Nanobody substitutions against a Microcystis ASCH domain-containing protein

The target is an ASCH domain-containing protein from Microcystis.

Target sequence: MNTRKIQTISLWQPWASLIPLLLKGYETREWATNYLGVLAIHAAKRPVCKEGKRLIAYLNELLGRTIDPERLPLGALVALTDLTDCSRMVSGESSIESSVGGTIAIESVSELERAVGDWRSGRYAWKLENARSIDPIPYSGRQRLFTAEIPLSLFDRAESGGISPVS

Starting nanobody, the first template: EVQLVESGGGVVQPGGSLRLSCAASGFTVSDNNLYWYRQAAGIERELIARILVLGSIKYVDSVKGRFTISRDNSENTMYLQMNSLRAEDTGLYYCAKGNDRPDSDGRLIWGQGTLVTVSS

Backbone model:
């Protein structure tokens, strides 16, 4: 089997699946990375918690969605995305459109983005672009960034830069 | 060892065209986020174009419609096609890649630059 080693980060559900649903454009962490490249999203095996279910209910109501917490994959790789920036969160005025590694004002992102992350001064916002679902691949998670082996076939059919899994 | 080597810079008249190349070694261009930056004298480097692993392309407004970023896996090379050049496009042009090691000390790995001069 031909695979490619891809940097990977683990998130609890529903936050993992919000990324390929294009409802979460930043991952928020206490720590920064200098890695810029393709990033696989791993959904932790932890079941959806009460906070996660409240978030899903809020998003379904707000956006007319029908996200089902019982159908979200657990303990699996669920998406690919491009990690394009990692900026330190600040309160006040900042812009990062033309640079890499600057600051991002907490007030500059949407209410939705703030609702799906932990936006507090001094934390880091990891900018995610081109996020795409994949058919879930059972995989053990690890802390921080770790490498996962991803089938090369998931990269073969990218026209306009995407993988379009069937749900 | 990762290297990026720019070429194709030179002197061109306003309205002219140039094609810059960024030859990659030690990595595959299709597996990495890739960038073109430029730097005019006395100014910070500015991002002008990027192409991501999953295919997204963006340009800064001042070059949109005039510049085209592309890559060719068979030559392991990224390109910047620059058309309708203006005096304000004069500067040192760098290619860069996103650092693919989490323990790196910087976010980008840079080439050495190639000079573009737009003058009559």
């Amino acid at each position: 089997m031909n695979t490619r080693k891809i940097q990977t980060i683990s998130l609890w559900q529903p936050w993992a699946s919000l990324i390929p649903l294009l409802l979460k454009g930043y991952e928020t962490r206490e720590w920064a990375t200098n890695y810029l490249g393709v990033l696989a999203i791993h959904a932790a095996k932890r079941p959806v918690c009460k906070e996660g279910k409240r978030l899903i209910a809020y998003l379904n109501e707000l956006l007319g969605r029908t996200i089902d917490p019982e159908r979200l994959p657990l303990g699996a790789l669920v998406a690919l995305t491009d990690l394009t920036d990692c900026s330190r969160m600040v309160s006040g005025e900042s812009s990062i459109e033309s640079s890499v590694g600057g600051t991002i004002a907490i007030e500059s992102v949407s209410e939705l983005e703030r609702a799906v992350g932990d936006w507090r001064s001094g934390r880091y916002a990891w900018k995610l672009e081109n996020a795409r679902s994949i058919d879930p691949i059972p995989y053990s998670g690890r802390q921080r960034l770790f490498t996962a082996e991803i089938p090369l076939s998931l990269f073969d059919r990218a026209e306009s830069g995407g993988i379009s899994p069937v749900s | 060892e990762v290297q990026l080597v720019e070429s194709g810079g030179g002197v061109v008249q306003p309205g002219g065209s140039l094609r810059l190349s960024c030859a990659a070694s030690g990595f595959t261009v299709s597996d990495n986020n890739l960038y073109w930056y430029r730097q005019a004298a006395g100014i910070e480097r500015e991002l002008i174009a990027r192409i991501l692993v999953l295919g997204s392309i963006k340009y800064v407004d001042s070059v949109k419609g005039r510049f085209t970023i592309s890559r060719d896996n068979s030559e392991n090379t990224m390109y910047l096609q620059m058309n309708s050049l203006r005096a304000e496009d004069t500067g040192l042009y760098y290619c860069a890649k996103g650092n693919d090691r989490p323990d790196s000390d910087g976010r980008l790995i840079w080439g050495q630059g190639t000079l573009v001069t737009v003058s009559s």

All structures and binding effects here are computed predictions, and experiments might show something different.

1. The first candidate combines Leu52His and Ser56Thr in the binder's CDR2. Leu52 rests against target Asp82 and Thr84, while Ser56 grazes target Asn130. The modelled interaction gets much weaker, and the template stays. No reliable placement emerges, so there are no new contacts to explain the result, though a rigid histidine ring may fit poorly here.

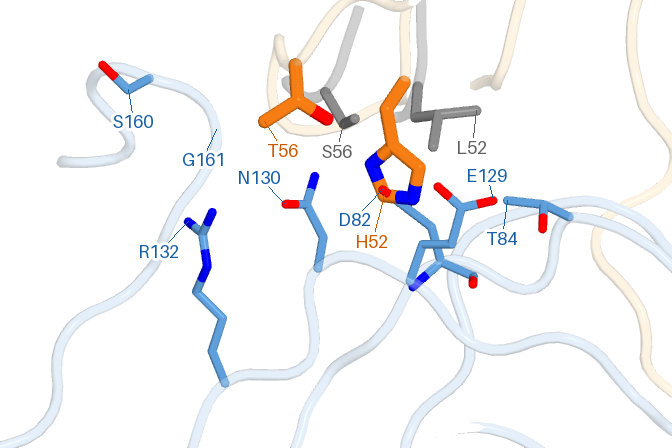
Leu52His and Ser56Thr overlaid on the template's pose near target Asp82, Thr84 and Asn130, with old side chains gray, new ones orange and target residues blue. In every panel, a dashed line is a polar contact in that particular model; the text goes by what most predictions agree on, which may be fewer bonds.

2. Asn33Ile replaces a CDR1 residue that hydrogen-bonds to the backbone of target Leu83, and Leu52Gly removes the side chain lying against target Asp82 and Thr84. The pair is predicted to stabilize the complex greatly, and this candidate becomes the template. Ile33 fits against target Gly37, Asp82 and Thr84, while Gly52 only brushes Asp82. Binder Tyr35 and Arg50 both gain hydrogen bonds to target Thr84. Isoleucine plausibly supplies packing while glycine makes room for its neighbours, but their contributions cannot be separated.

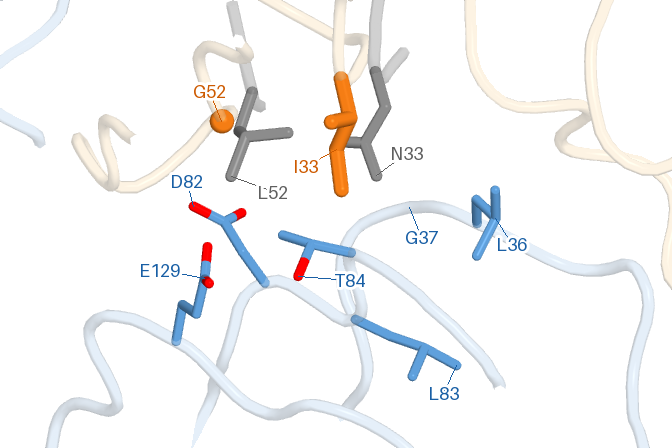
Asn33Ile and Leu52Gly with target Gly37, Asp82, Leu83 and Thr84.

3. Asn99Ile and Asp105Gln both alter CDR3. Asn99 shares a backbone hydrogen bond with target Leu36, and Asp105 just reaches target Asn34. The predicted effect is neutral, so neither is adopted. Ile99 keeps the bond, as main-chain atoms often can when a side chain changes, and Gln105 has no lasting contact. Elsewhere, binder Lys58 loses a salt bridge to target Glu97, while binder Tyr37 gains a hydrogen bond to target Ser99.

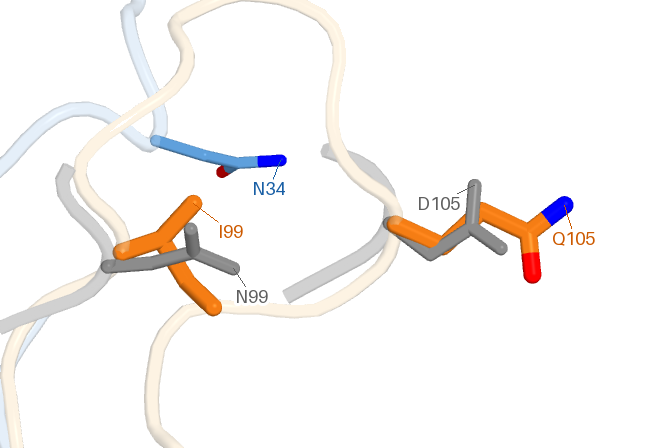
Asn99Ile and Asp105Gln beside target Asn34.

4. Next come Tyr35Asp in CDR1 and Ser104Phe in CDR3. Binder Tyr35 hydrogen-bonds to the backbone of target Thr84, and the backbone of Ser104 bonds to target Asn34. The combination is predicted to be very harmful and is dropped. Phe104 retains its bond, but Asp35 makes no steady contact, the binder shifts, and its Arg50 loses a salt bridge to target Glu129. Aspartate is probably too short to replace tyrosine, although the bulky phenylalanine may contribute.

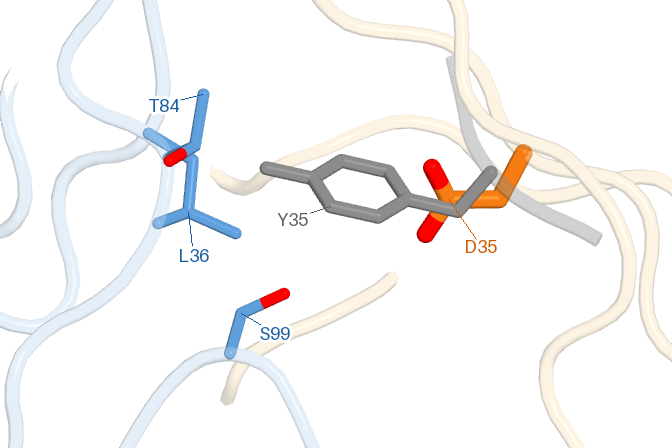
Binder Tyr35Asp with target Leu36, Thr84 and Ser99.

5. Ile51Pro changes a CDR2 residue with no persistent target contact, and Gly106Ala changes a CDR3 residue that skims target Asn34. The predicted effect is strongly negative, leaving the template in place. Neither position changes its own contacts, yet binder Arg50, Leu54 and Ser56 lose hydrogen bonds to target Thr84, Asn130 and Asp82, respectively. Proline restricts the backbone and lacks an amide hydrogen, so it may distort CDR2.

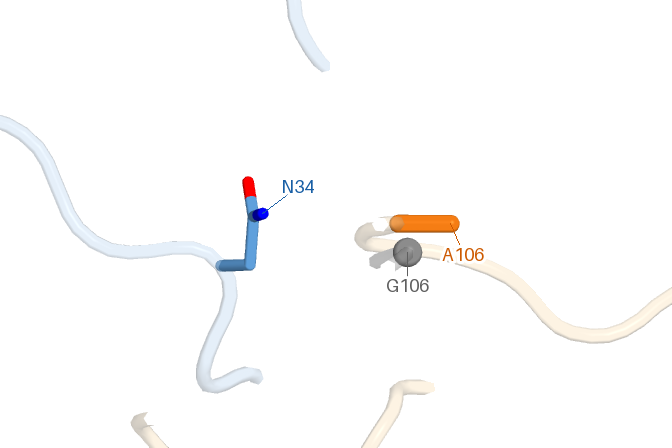
Gly106Ala next to target Asn34.

6. This candidate carries Arg50Thr and Leu54Asp in CDR2. Arg50 hydrogen-bonds to target Thr84 and pairs with target Glu129. Leu54 nestles against target Leu80, Thr81 and Asp82, its backbone bonding to Asp82, Asn130 and Arg132. The substitutions are predicted to destabilize the complex severely and are discarded. The binder sits differently, with Thr50 scarcely reaching target Thr84 and Asp54 against target Glu97. Losing a salt bridge and putting a carboxylate near target Asp82 could each disfavor the earlier arrangement.

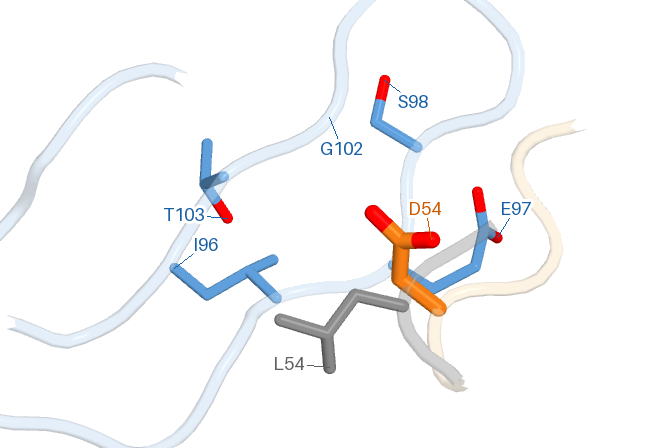
Leu54Asp near target Ile96, Glu97 and Ser98, with the template overlaid on the candidate's pose.

7. Gly52Gln and Ile57Leu also lie in CDR2, where Gly52 lightly contacts target Asp82 and Ile57 has no regular partner. With both, the modelled interaction gets far weaker, and the template is retained. Gln52 meets target Thr84 and Leu57 meets target Pro165, but binder Ile33 leaves target Asp82. Binder Arg50 loses its bond to Thr84 and lies near the similarly charged target Lys127. A side chain at position 52 seems to crowd its neighbours.

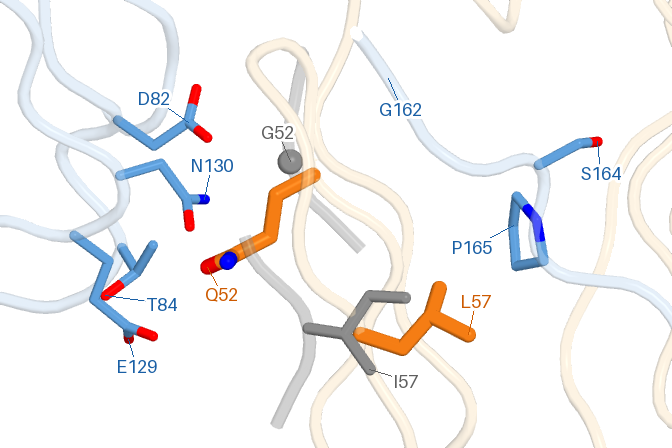
Gly52Gln and Ile57Leu with target Asp82, Thr84 and Pro165.

8. Arg50His replaces the binder's partner for target Thr84 and Glu129, while Leu54Gln replaces the leucine against target Leu80, Thr81 and Asp82. The predicted effect is sharply negative, and neither is kept. The model cannot place this candidate with confidence. Chemistry suggests that histidine is too short and too seldom charged to mimic arginine, and glutamine too polar for the leucine's site.

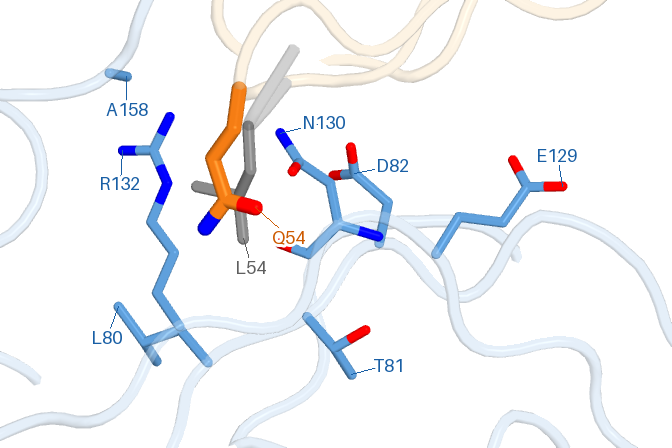
Leu54Gln overlaid on the template's pose beside target Leu80, Thr81 and Asp82.

9. Lys58Asp reverses a CDR2 charge that pairs with target Glu97, and Asn99Ile again changes the residue whose backbone bonds to target Leu36. Together they are predicted to be very harmful, so the template stands. No dependable pose is found. Since Asn99Ile is tolerated in candidate 3, suspicion falls on Asp58. That candidate also tolerates losing the Lys58 salt bridge, making repulsion from target Glu97 or Glu129 likelier than the missing bridge alone.

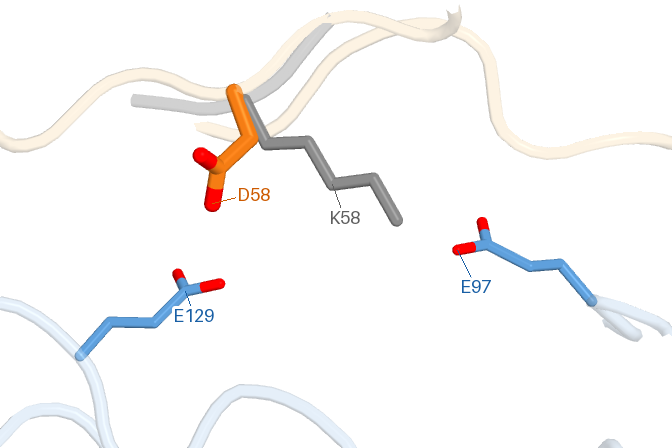
Lys58Asp overlaid on the template's pose with target Glu97 and Glu129.

10. Gly52Gln, beside target Asp82, now accompanies Arg107Trp in CDR3. Arg107 lies against target Asn34, Leu36, Val100 and Gly101, forms a salt bridge with Asp85 and bonds to the backbone of Cys86. The modelled interaction gets much weaker, and the pair is set aside. Trp107 preserves the packing but neither polar link. Gln52 again meets target Thr84, to which binder Tyr35 and Arg50 lose their hydrogen bonds. Either substitution could account for the decline.

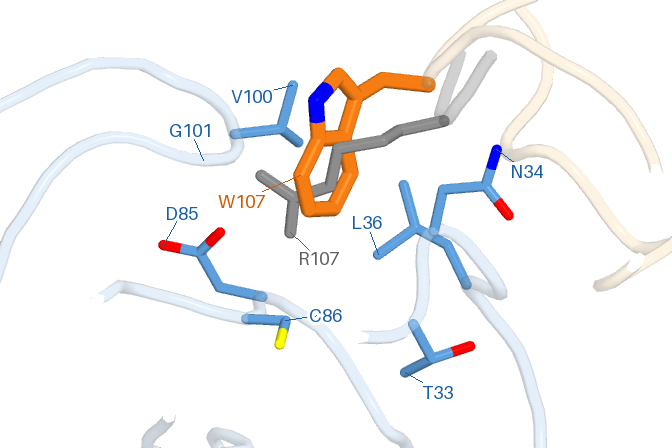
Arg107Trp among target Asn34, Leu36, Asp85, Cys86 and Val100.

11. Gly52Leu restores the starting residue where glycine hardly touches target Asp82, and Asn99Ser changes the backbone partner of target Leu36. This pairing is predicted to destabilize the complex greatly and is not carried forward. Ser99 keeps the backbone bond. Leu52 contacts target Asp82, Thr84 and Glu129, but the binder shifts, parting its Ile33 from Asp82 and breaking its Tyr35 bond to Thr84. As with glutamine, bulk at position 52 appears to cost more than its own contacts repay.

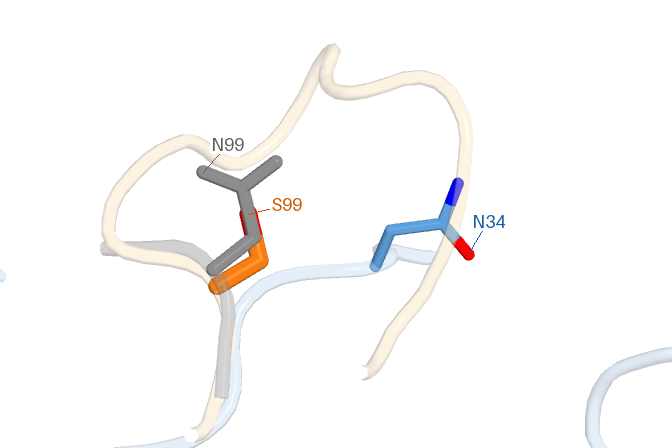
Asn99Ser with target Asn34.

12. Ile33Phe enlarges the residue against target Gly37, Asp82 and Thr84, while Pro102Val changes a CDR3 contact with target Gln7. The predicted effect is strongly negative, and the template is unchanged. Val102 still meets Gln7, and Phe33 additionally reaches target Leu36 and Leu83. However, the binder moves, and its Tyr35 and Arg50 lose their bonds to target Thr84. The ring may wedge these partners apart, though removing proline could also loosen CDR3.

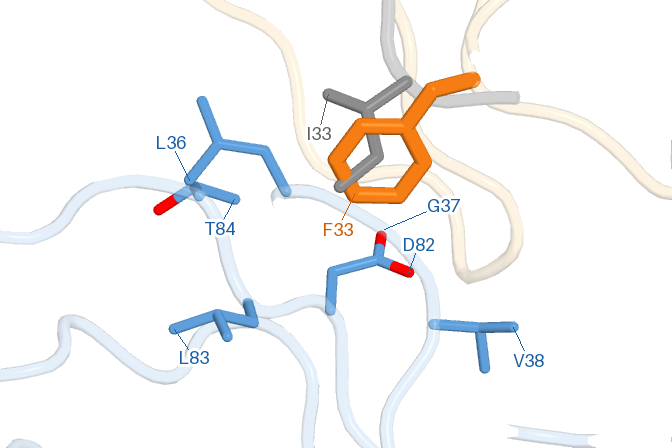
Ile33Phe with target Leu36, Gly37, Asp82, Leu83 and Thr84.

13. Ile33Met and Leu54Gln change residues that both touch target Asp82, the first also meeting Gly37 and Thr84, the second Leu80 and Thr81. They are predicted to be highly harmful and are left behind. The binder adopts another orientation, with Met33 against target Asp85 and Gln54 grazing target Glu97. Flexible methionine and polar glutamine may both anchor this surface less well than branched hydrocarbons do.

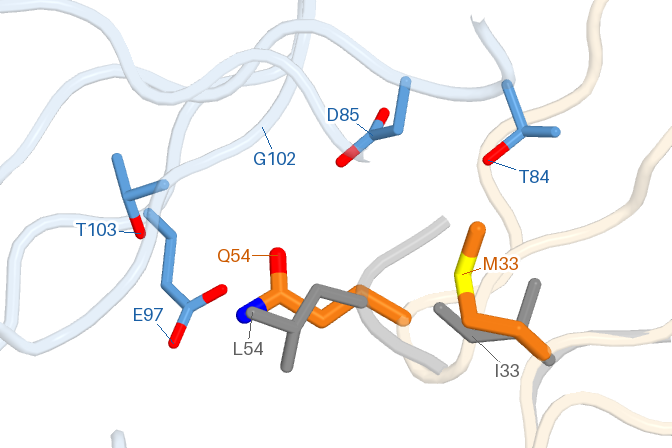
Ile33Met and Leu54Gln near target Thr84, Asp85 and Glu97, with the template overlaid on the candidate's pose.

14. Asp100Ser and Gly106Lys alter CDR3 residues in faint contact with target Tyr35 and Asn34, respectively. The pair is predicted to be harmless but offers no clear gain, so the template remains. Both new residues keep the same marginal contacts, suggesting that these positions have room for variation.

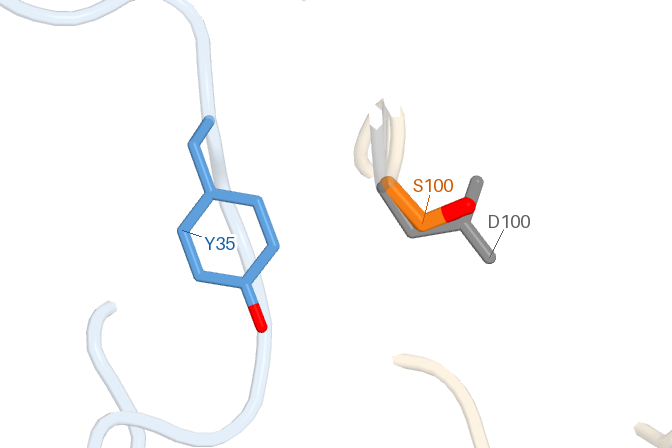
Asp100Ser beside target Tyr35.

15. Asp100Thr and Arg101Asp change adjacent CDR3 residues that each brush target Tyr35. The modelled interaction gets stronger, and both enter the template. Thr100 now sits against that tyrosine, while Asp101 has no steady contact. In the binder's framework, Tyr37 gains a hydrogen bond to target Ser99 and Leu47 a backbone bond to target Ser98, although the Arg50 bond to target Thr84 and the Lys58 salt bridge disappear. Threonine's methyl group may suit the aromatic ring, but neither substitution is tested alone.

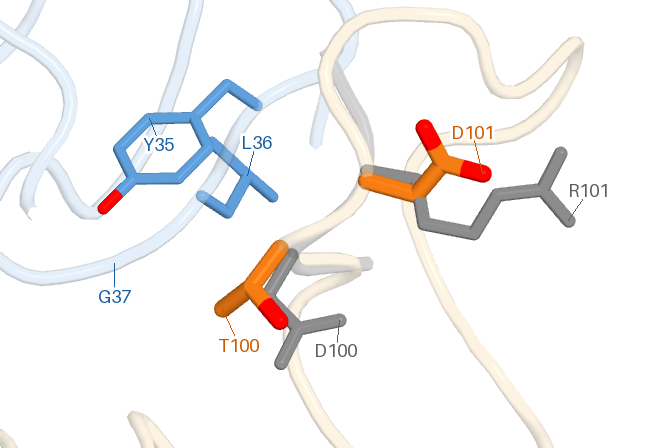
Asp100Thr and Arg101Asp with target Tyr35, Leu36 and Gly37.

Candidate 15 is the best design overall, carrying Asn33Ile, Leu52Gly, Asp100Thr and Arg101Asp. Its interface is confidently modelled, and its predicted interaction is much stronger than that of the starting nanobody.

Final sequence: EVQLVESGGGVVQPGGSLRLSCAASGFTVSDNILYWYRQAAGIERELIARIGVLGSIKYVDSVKGRFTISRDNSENTMYLQMNSLRAEDTGLYYCAKGNTDPDSDGRLIWGQGTLVTVSS

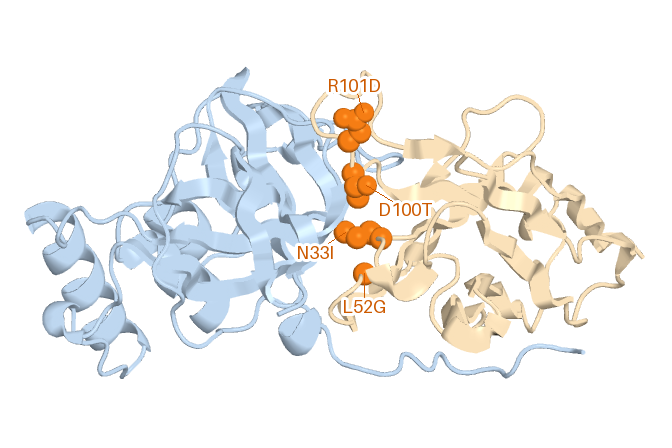
The final complex, with the target pale blue, the binder pale orange and side chains that differ from the start as orange spheres.

The predictions favor a close fit along the target strand from Leu80 to Thr84. On the binder, that means branched hydrophobic residues, Ile33 and Leu54, with glycine leaving space at 52. Binder Tyr35 supplies the reach to bond with the target backbone, Arg50 supplies a positive charge for target Glu129, and Val53 and Ser56 add hydrogen bonds to target Asp82.

Around this centre, the favored binder pairs Asp31 with target Arg4 and sets framework Tyr37 and Leu47 against target Ser99 and Ser98. Its CDR3 bonds through the backbone at 99 and 104, places Thr100 on target Tyr35 with Asp101 alongside, and extends the long, polar Arg107 toward target Thr33, Asn34 and Val100. Binder positions 99, 105 and 106 appear to tolerate some variation.

Because the substitutions come in pairs, the features to avoid are inferred: bulk at binder position 52, an aromatic ring at 33, polar side chains at 54, shorter residues at 35 or 50, proline at 51 and negative charge at 58. The predictions favor preserving the fit of neighbouring residues over adding contacts at any one position.